# Shaping a minibinder for a Streptomyces carrier domain

Our target is a carrier domain-containing protein from Streptomyces.

Target sequence: MIDADRVLFDGVTGAIRKAKQMNGDPGDYEITPASRLDADLAMDSLDHVAMLVAIEEEFGVIASDEDFALGSVTTVADVMDVVRRLTDVPRH

Starting binder: MTLEDLVRRLKERYGNITVYAERGRPTPLMADEKDGDIQFRFLRARSGKYYLLASLGDIVIAVEFEREEDRERIRRDLRELLRRLQ

In silico complex, binder last:
């Protein structure tokens, strides 16, 4: 079975790479679900915004800064969790 | 003027905006427009929100806003305010 987490991971990492390229960072980063966005991938606020936009395009979802807000989104796995909720049409 | 002052002034003027601002390592920006050392990039999200990204040295700022027609005013204000940071 194609693992839904692997598909999700590939999409999220693709979005992160697009965000880094959009902001002119040609770095070749190893990305894992445990990778920390700020510490391991050196993402700043511009990278986070670009990632949000890239995720919307990749997954066909509408996302906001509240979805990625505050302390609850620190790793690639955390981003995957947000996308999982958005594609399941989560309610708050 | 501090970075916090810059953020406050923008929010007072534009009401329904969100400002992300930080000092860090210089980050390359593939700019749509440059004004001296200040680099700008504009993004439109599927949500209908707009983002104006700016960098100057070790300072990065992202402004989320609702109206495309505010783009030029926000960019002008960012330019002026960034030139006054200490």
């Amino acid at each position: 079975m194609i693992d839904a987490d692997r598909v999700l991971f590939d999409g999220v990492t693709g979005a992160i790479r697009k965000a880094k390229q959009m902001n002119g960072d040609p770095g070749d980063y190893e990305i894992t679900p445990a990778s920390r966005l700020d510490a391991d991938l050196a993402m700043d606020s511009l990278d986070h915004v670009a990632m949000l936009v890239a995720i919307e395009e990749e997954f066909g979802v509408i996302a906001s800064d509240e979805d990625f807000a505050l302390g609850s989104v620190t790793t690639v796995a955390d981003v995957m969790d947000v996308v999982r909720r958005l594609t399941d049409v989560p309610r708050h | 003027m501090t970075l916090e002052d810059l953020v406050r002034r923008l929010k007072e003027r534009y009401g329904n905006i969100t400002v992300y601002a930080e000092r860090g390592r210089p980050t390359p920006l593939m700019a749509d427009e440059k004004d001296g050392d200040i680099q700008f990039r504009f993004l439109r999200a599927r949500s209908g929100k707009y983002y104006l990204l700016a960098s100057l040295g070790d300072i990065v700022i992202a402004v989320e806003f609702e109206r495309e027609e505010d783009r030029e005013r926000i960019r002008r204000d960012l330019r002026e305010l960034l030139r006054r940071l200490q």

Every structure here is computed, and every change in binding is a prediction rather than a measurement.

## The binder's sheet and neighboring loops

Step 1 makes three swaps in the binder: Leu29 to His, Tyr51 to Arg and Glu64 to Asp. Leu29, in a loop, rests on the target's Leu46. Tyr51, on strand 4, lies against the target's Val49, and Glu64, on strand 5, sits near the like charge of the target's Asp65. The variant comes out behind in the prediction, so we keep the starting binder as the parent sequence. No reliable pose emerges. Putting polar groups against greasy side chains may be costly, and Asp keeps the negative charge.

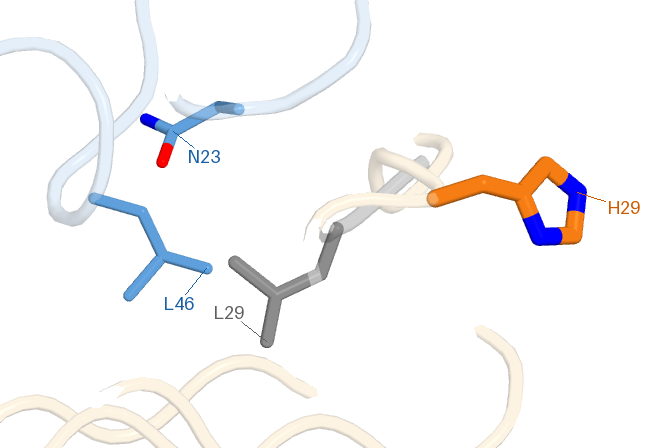
Leu29 to His is overlaid on the earlier pose, with the old side chain gray, the new one orange and the target's Asn23 and Leu46 blue. The close-ups each come from a single predicted structure, whose polar contacts are dashed; the description keeps to bonds found in a majority of the models.

In step 2 we try Leu29 to Pro, Ser55 to Asn and Val60 to Lys. Leu29 still leans on the target's Leu46, Ser55 on strand 4 has no lasting contact, and Val60 on strand 5 packs against the target's Asp44 and Leu46. Computed binding goes up, and this becomes the parent sequence. Pro29 makes no steady contact, Asn55 grazes the target's Leu46, and Lys60 keeps valine's packing while adding a salt bridge to the target's Asp44. Lysine plausibly suits this spot, offering a hydrocarbon stem to the leucine and a positive tip to the acid. The gain comes even though the binder's Glu22 now sits near that same acid and its Ser47 loses a backbone hydrogen bond to the target's Glu56.

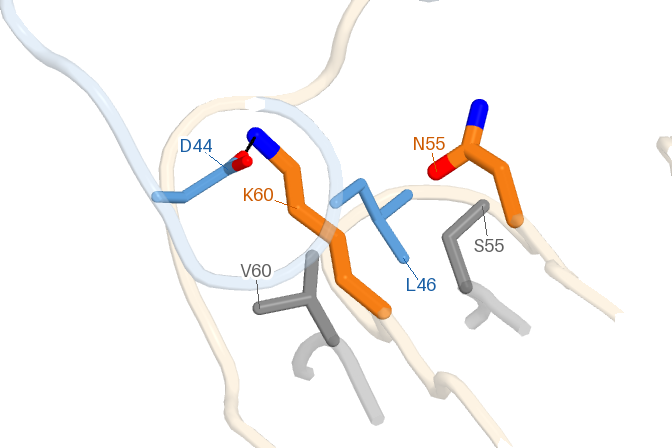
Val60 to Lys and Ser55 to Asn are shown with the target's Asp44 and Leu46.

Step 3 tries Ala45 to Val on strand 3 and Ala62 to Gly on strand 5. The first alanine brushes the target's Val53 and Glu56, the second its Leu46 and Val49. Predicted binding is much weaker, and we drop both swaps. The model cannot place this binder with confidence. Such light contacts explain little, though valine could crowd the interface and glycine could loosen the strand.

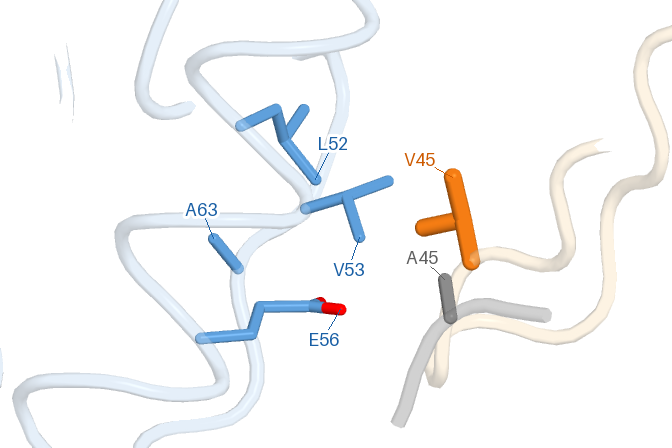
Ala45 to Val appears beside the target's Leu52, Val53, Glu56 and Ala63.

Step 4 moves into the loops with Met30 to Ile, Arg46 to Lys and Ser47 to Val. Met30 lies on the target's Asn23. Arg46 hydrogen-bonds through its own backbone to the target's Glu56, packs against Glu56 and Gly60, and bonds to the backbone of the target's Val61. Ser47 skims the target's Glu56 and Ile62. This combination ranks far worse and is discarded, with no dependable pose to inspect. Lysine preserves the charge but lacks arginine's broad hydrogen-bonding head, which may matter, although either other swap could be responsible.

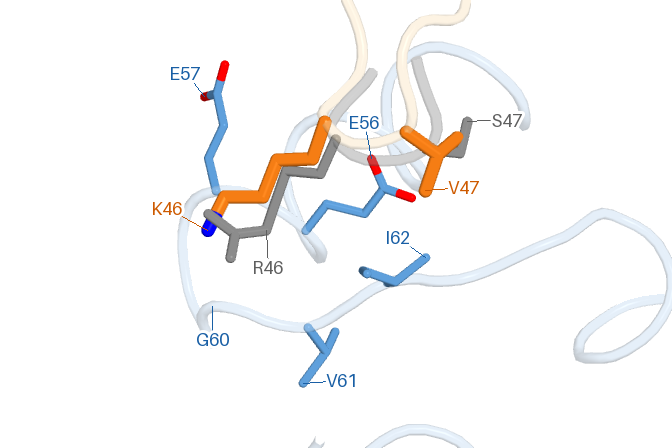
Arg46 to Lys and Ser47 to Val are drawn with the target's Glu56, Gly60, Val61 and Ile62.

## Around the target's Asp44, Ser45 and Leu46

For step 5, the swaps are Glu22 to Asp on strand 1 and Ala45 to Ser. Glu22 hydrogen-bonds to the side chain and backbone of the target's Ser45 but lies near the target's negative Asp44. Ala45 only brushes the target's Val53 and Glu56. The pair comes out ahead in the prediction and joins the parent sequence. Asp22 keeps the hydrogen bonds, packs against the target's Ser45 and sheds the close approach of like charges, while the binder's new Ser45 lightly touches the target's Leu52 and Glu56. The shorter acid probably reaches its partner with less repulsion, though we cannot separate the two swaps.

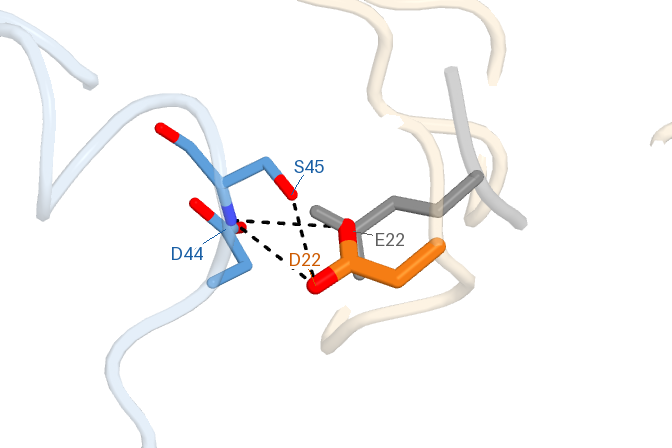
Glu22 to Asp is shown against the target's Asp44 and Ser45.

Step 6 takes Lys60 to Arg and Ile61 to Leu. Lys60 packs on the target's Asp44 and Leu46 and pairs with the acid, while Ile61 just reaches that leucine. Computed binding goes down sharply, so the parent sequence stays. Yet Arg60 retains those contacts and adds a salt bridge to the target's Asp47, and Leu61 touches as lightly as before. The visible loss is the packing of the binder's Asp22 on the target's Ser45. The contacts don't explain so large a drop, and an extra salt bridge clearly guarantees nothing.

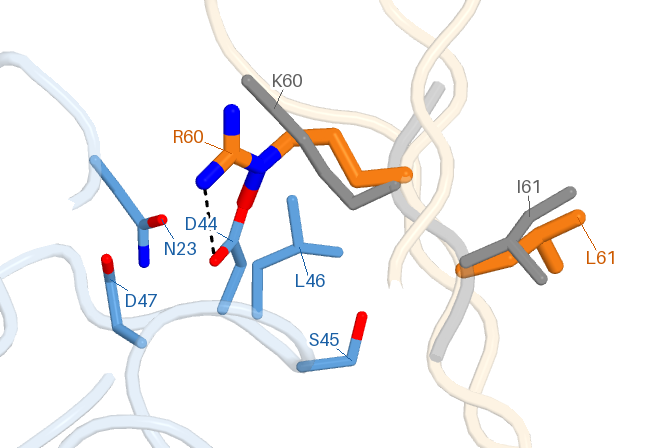
Lys60 to Arg and Ile61 to Leu appear with the target's Asp44, Ser45, Leu46 and Asp47.

Step 7 combines Asp22 to Ser, Lys60 to Tyr and Ala62 to Phe. Asp22 holds the target's Ser45, Lys60 engages its Asp44 and Leu46, and Ala62 grazes its Ser45, Leu46 and Val49. The set is predicted to be very harmful, and we leave it behind. No convincing pose forms. Tyrosine cannot make the salt bridge, serine may fall short of its partner, and phenylalanine may not fit where alanine did.

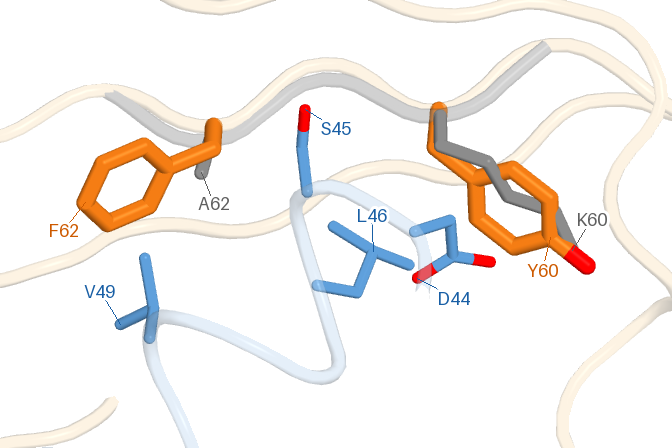
Lys60 to Tyr and Ala62 to Phe are overlaid on the earlier pose near the target's Asp44, Ser45, Leu46 and Val49.

## Across the face of the sheet

Step 8 brings Tyr20 to Phe and Tyr51 to Gln. Tyr20, on strand 1, hydrogen-bonds to the target's Asp65, and Tyr51 covers the target's Val49. Predicted binding is far weaker, and neither swap survives. The binder's placement becomes uncertain. Phenylalanine lacks the bonding hydroxyl and glutamine lacks the packing ring, so either loss could account for it.

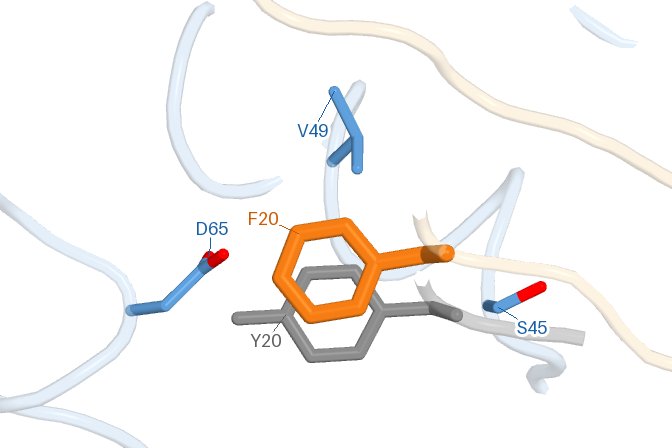
Tyr20 to Phe is drawn with the target's Ser45, Val49 and Asp65.

In step 9 we test Ala54 to Ile and Lys60 to Glu. Ala54, on strand 4, makes glancing contact with the target's Leu46, and Lys60 packs there while pairing with the target's Asp44. The design falls far behind in the prediction and is set aside. It has no trustworthy pose, but the likely trouble is that Glu60 turns attraction into repulsion. The bulkier Ile54 may contribute too.

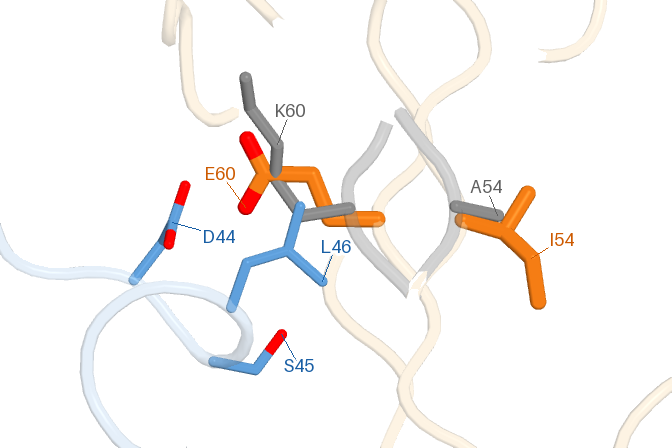
Lys60 to Glu and Ala54 to Ile are shown near the target's Asp44, Ser45 and Leu46.

Step 10 introduces Arg41 to Phe and Leu53 to Phe. Arg41, on strand 3, lies against the target's Met22, and Leu53, on strand 4, spans the target's Leu46 and Val49. Computed binding goes down steeply, leaving the parent sequence unchanged. The model finds no settled arrangement. These target residues are hydrophobic, but a rigid ring may fit them less well than the original side chains do.

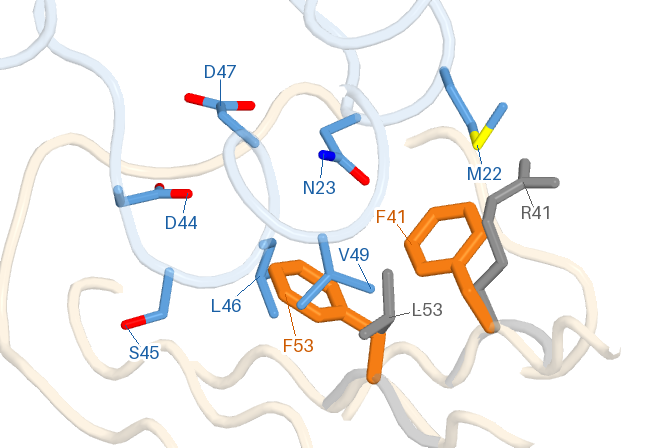
Leu53 to Phe and Arg41 to Phe are overlaid on the earlier pose by the target's Met22, Leu46 and Val49.

Step 11 pairs Arg41 to Gln with Tyr51 to Arg, at positions resting on the target's Met22 and Val49 respectively. It ranks much worse, and we discard it. Again the pose is unreliable. Each variant replacing Tyr51 with a polar or charged residue has lost ground, suggesting that the target's valine prefers the ring, though that swap never comes alone.

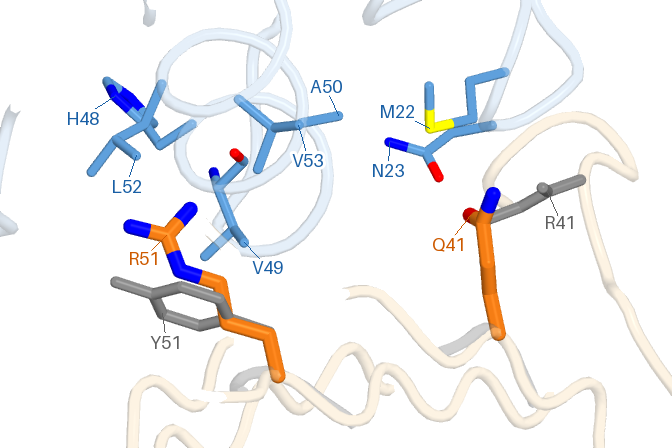
Tyr51 to Arg and Arg41 to Gln are overlaid on the earlier pose near the target's Met22, Asn23, Val49 and Val53.

With step 12 come Arg46 to Tyr and Leu53 to Val. Arg46 engages the target's Glu56, Gly60 and Val61, while Leu53 sits on its Leu46 and Val49. The prediction puts this variant far behind, so it goes no further. We get no credible pose. Tyrosine may be unable to copy arginine's hold on the target's backbone, and valine may be too short to span the hydrophobic pair.

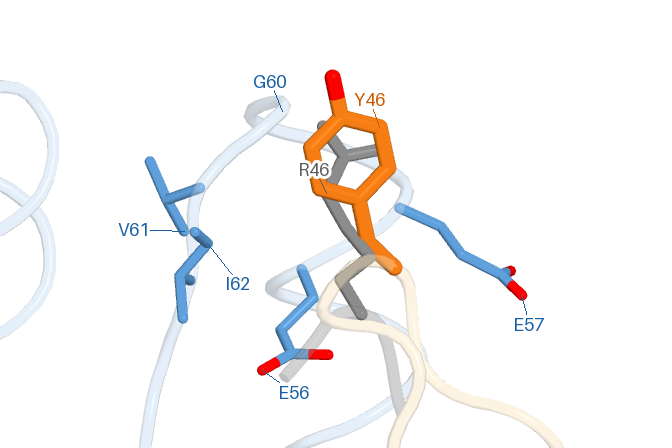
Arg46 to Tyr appears with the target's Glu56, Gly60, Val61 and Ile62.

Step 13 changes strand 3, with Arg41 to Trp and Leu43 to Phe. Both original residues contact the target's Met22, and Leu43 also meets its Val53. These swaps are predicted to be strongly harmful and are not kept. The complex cannot be modelled with confidence, perhaps because neighboring large rings overfill the space.

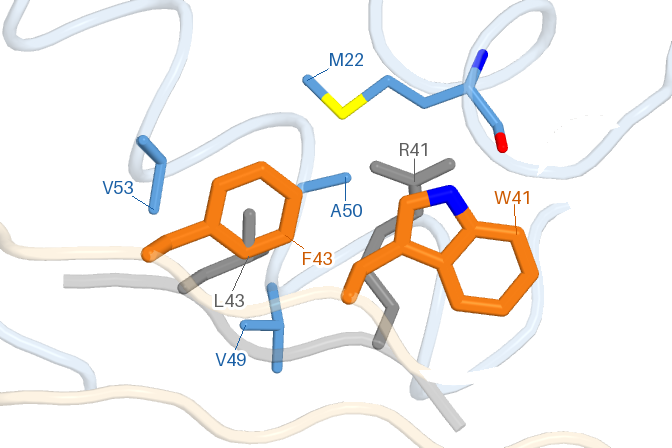
Leu43 to Phe and Arg41 to Trp are drawn beside the target's Met22, Val49, Ala50 and Val53.

Step 14 tries Thr27 to Ser alongside Leu53 to Phe. Thr27, in a loop, just touches the target's Asn23, and Leu53 packs against its Leu46 and Val49. Predicted binding is again much weaker, and the parent sequence holds. There is no firm pose. Since the threonine swap is mild, suspicion falls on position 53, where variants with larger and smaller residues have both fared poorly.

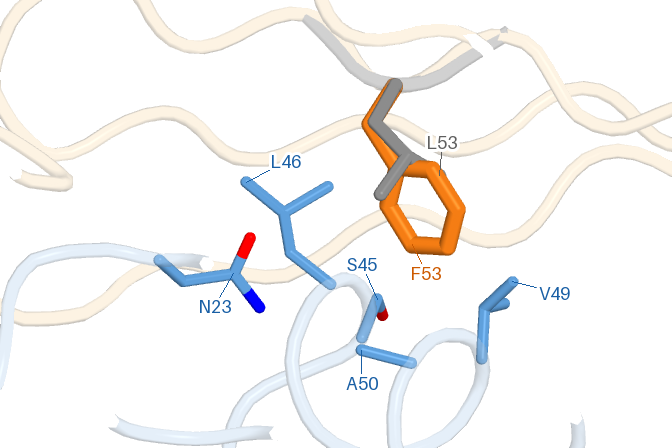
Leu53 to Phe is overlaid on the earlier pose among the target's Ser45, Leu46, Val49 and Ala50.

## The rim, by the target's Asp65, Met22 and Asn23

Step 15 makes the swaps Asp58 to Ser and Glu64 to Lys. Asp58, in a loop, has no steady contact, while Glu64 still faces the target's negative Asp65. Computed binding goes up, and we carry both forward. Ser58 stays clear of the target, but Lys64 packs against the target's Asp65 and forms a salt bridge with it. Turning repulsion into attraction is the likely reason, although removing the binder's other acid may also help against this acidic protein.

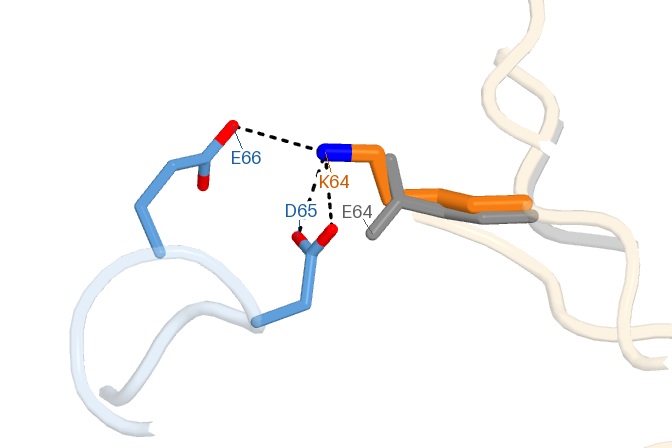
Glu64 to Lys is shown with the target's Asp65 and Glu66.

Step 16 involves Tyr14 to His and Pro28 to Lys, at loop positions with no lasting hold on the target. The variant ranks better and becomes the parent sequence. His14 makes no steady contact, and Lys28 merely brushes the target's Gly24, but other residues shift. The binder's Pro29 now packs on the target's Asn23, its Met30 bonds backbone to backbone with the target's Met22, and its Asp22 packs on the target's Asp44. Meanwhile, the binder's Met30 and Leu43 lose their packing on the target's Gly24 and Met22, respectively. Removing a proline may let the loop settle differently.

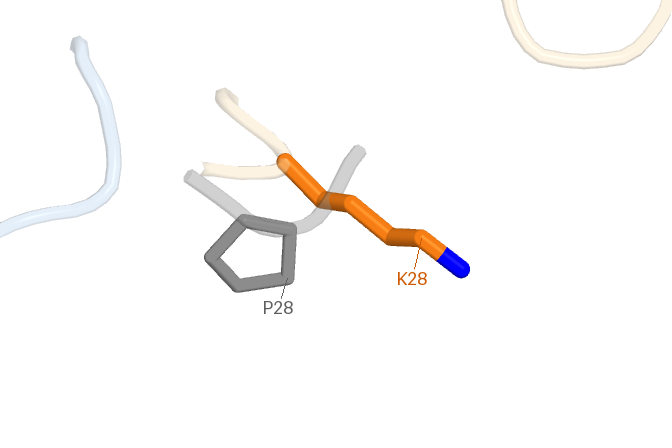
Pro28 to Lys is shown with no target residue near enough to draw.

Step 17 tests Val7 to Ala and Arg41 to Gly. Val7, in the first helix, has no steady contact, while Arg41 packs on the target's Met22 and now hydrogen-bonds to its Asn23. The pair is predicted to be roughly harmless, with no clear gain, so we keep the parent sequence. Neither new residue holds the target, but the binder's Leu43 returns to the target's Met22, perhaps compensating. Arg41 therefore looks dispensable here, and the earlier losses involving it may reflect added bulk or the accompanying swaps.

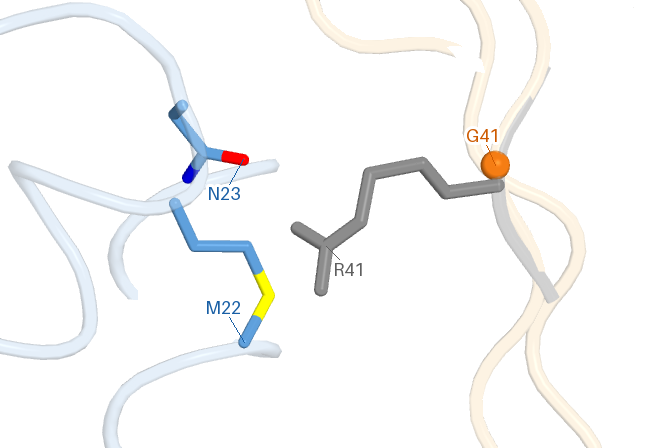
Arg41 to Gly appears beside the target's Met22 and Asn23.

## The interface as a whole

The best design comes from step 16 and also carries the swaps from steps 2, 5 and 15. It ranks far better than the starting binder, with a confidently predicted interface.

Final binder: MTLEDLVRRLKERHGNITVYADRGRPTKPMADEKDGDIQFRFLRSRSGKYYLLANLGSIKIAVKFEREEDRERIRRDLRELLRRLQ

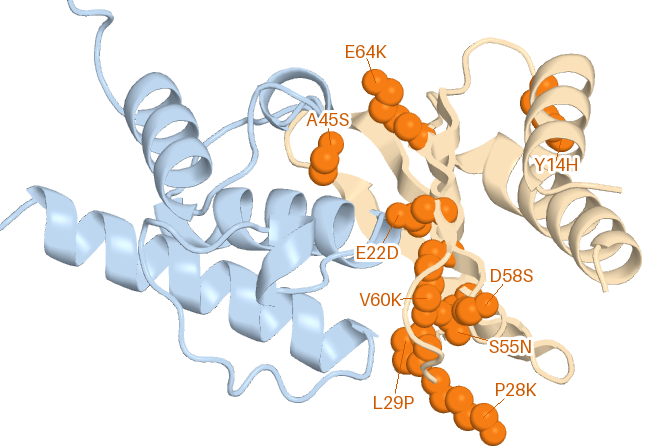
The final complex shows the target in pale blue, the binder in pale orange and the side chains changed from the start as orange spheres.

What does this target want? Our swaps come in groups, so each preference is an inference. The predictions favor a closely fitted hydrophobic center, with the binder's Leu53 on the target's Leu46 and Val49, Tyr51 on that same valine, and Leu43 on the target's Val53. Around it they favor lysines at binder positions 60 and 64, facing the target's Asp44 and Asp65, and a short acid at binder position 22 that hydrogen-bonds to the target's Ser45.

They also favor keeping the binder's Tyr20 bonded to the target's Asp65 and its Arg46 against the target's Glu56 to Ile62 stretch. On the rim, the binder's loop from Arg25 to Met30 supplies a salt bridge to the target's Asp25 and hydrogen bonds to its Tyr29, Asn23 and Met22.

The predictions argue against placing acids where they face the target's aspartates, adding large rings to the binder's sheet, putting polar replacements at position 51 or resizing Leu53. Even trading lysine for arginine deserves caution, because shape appears to matter here alongside charge.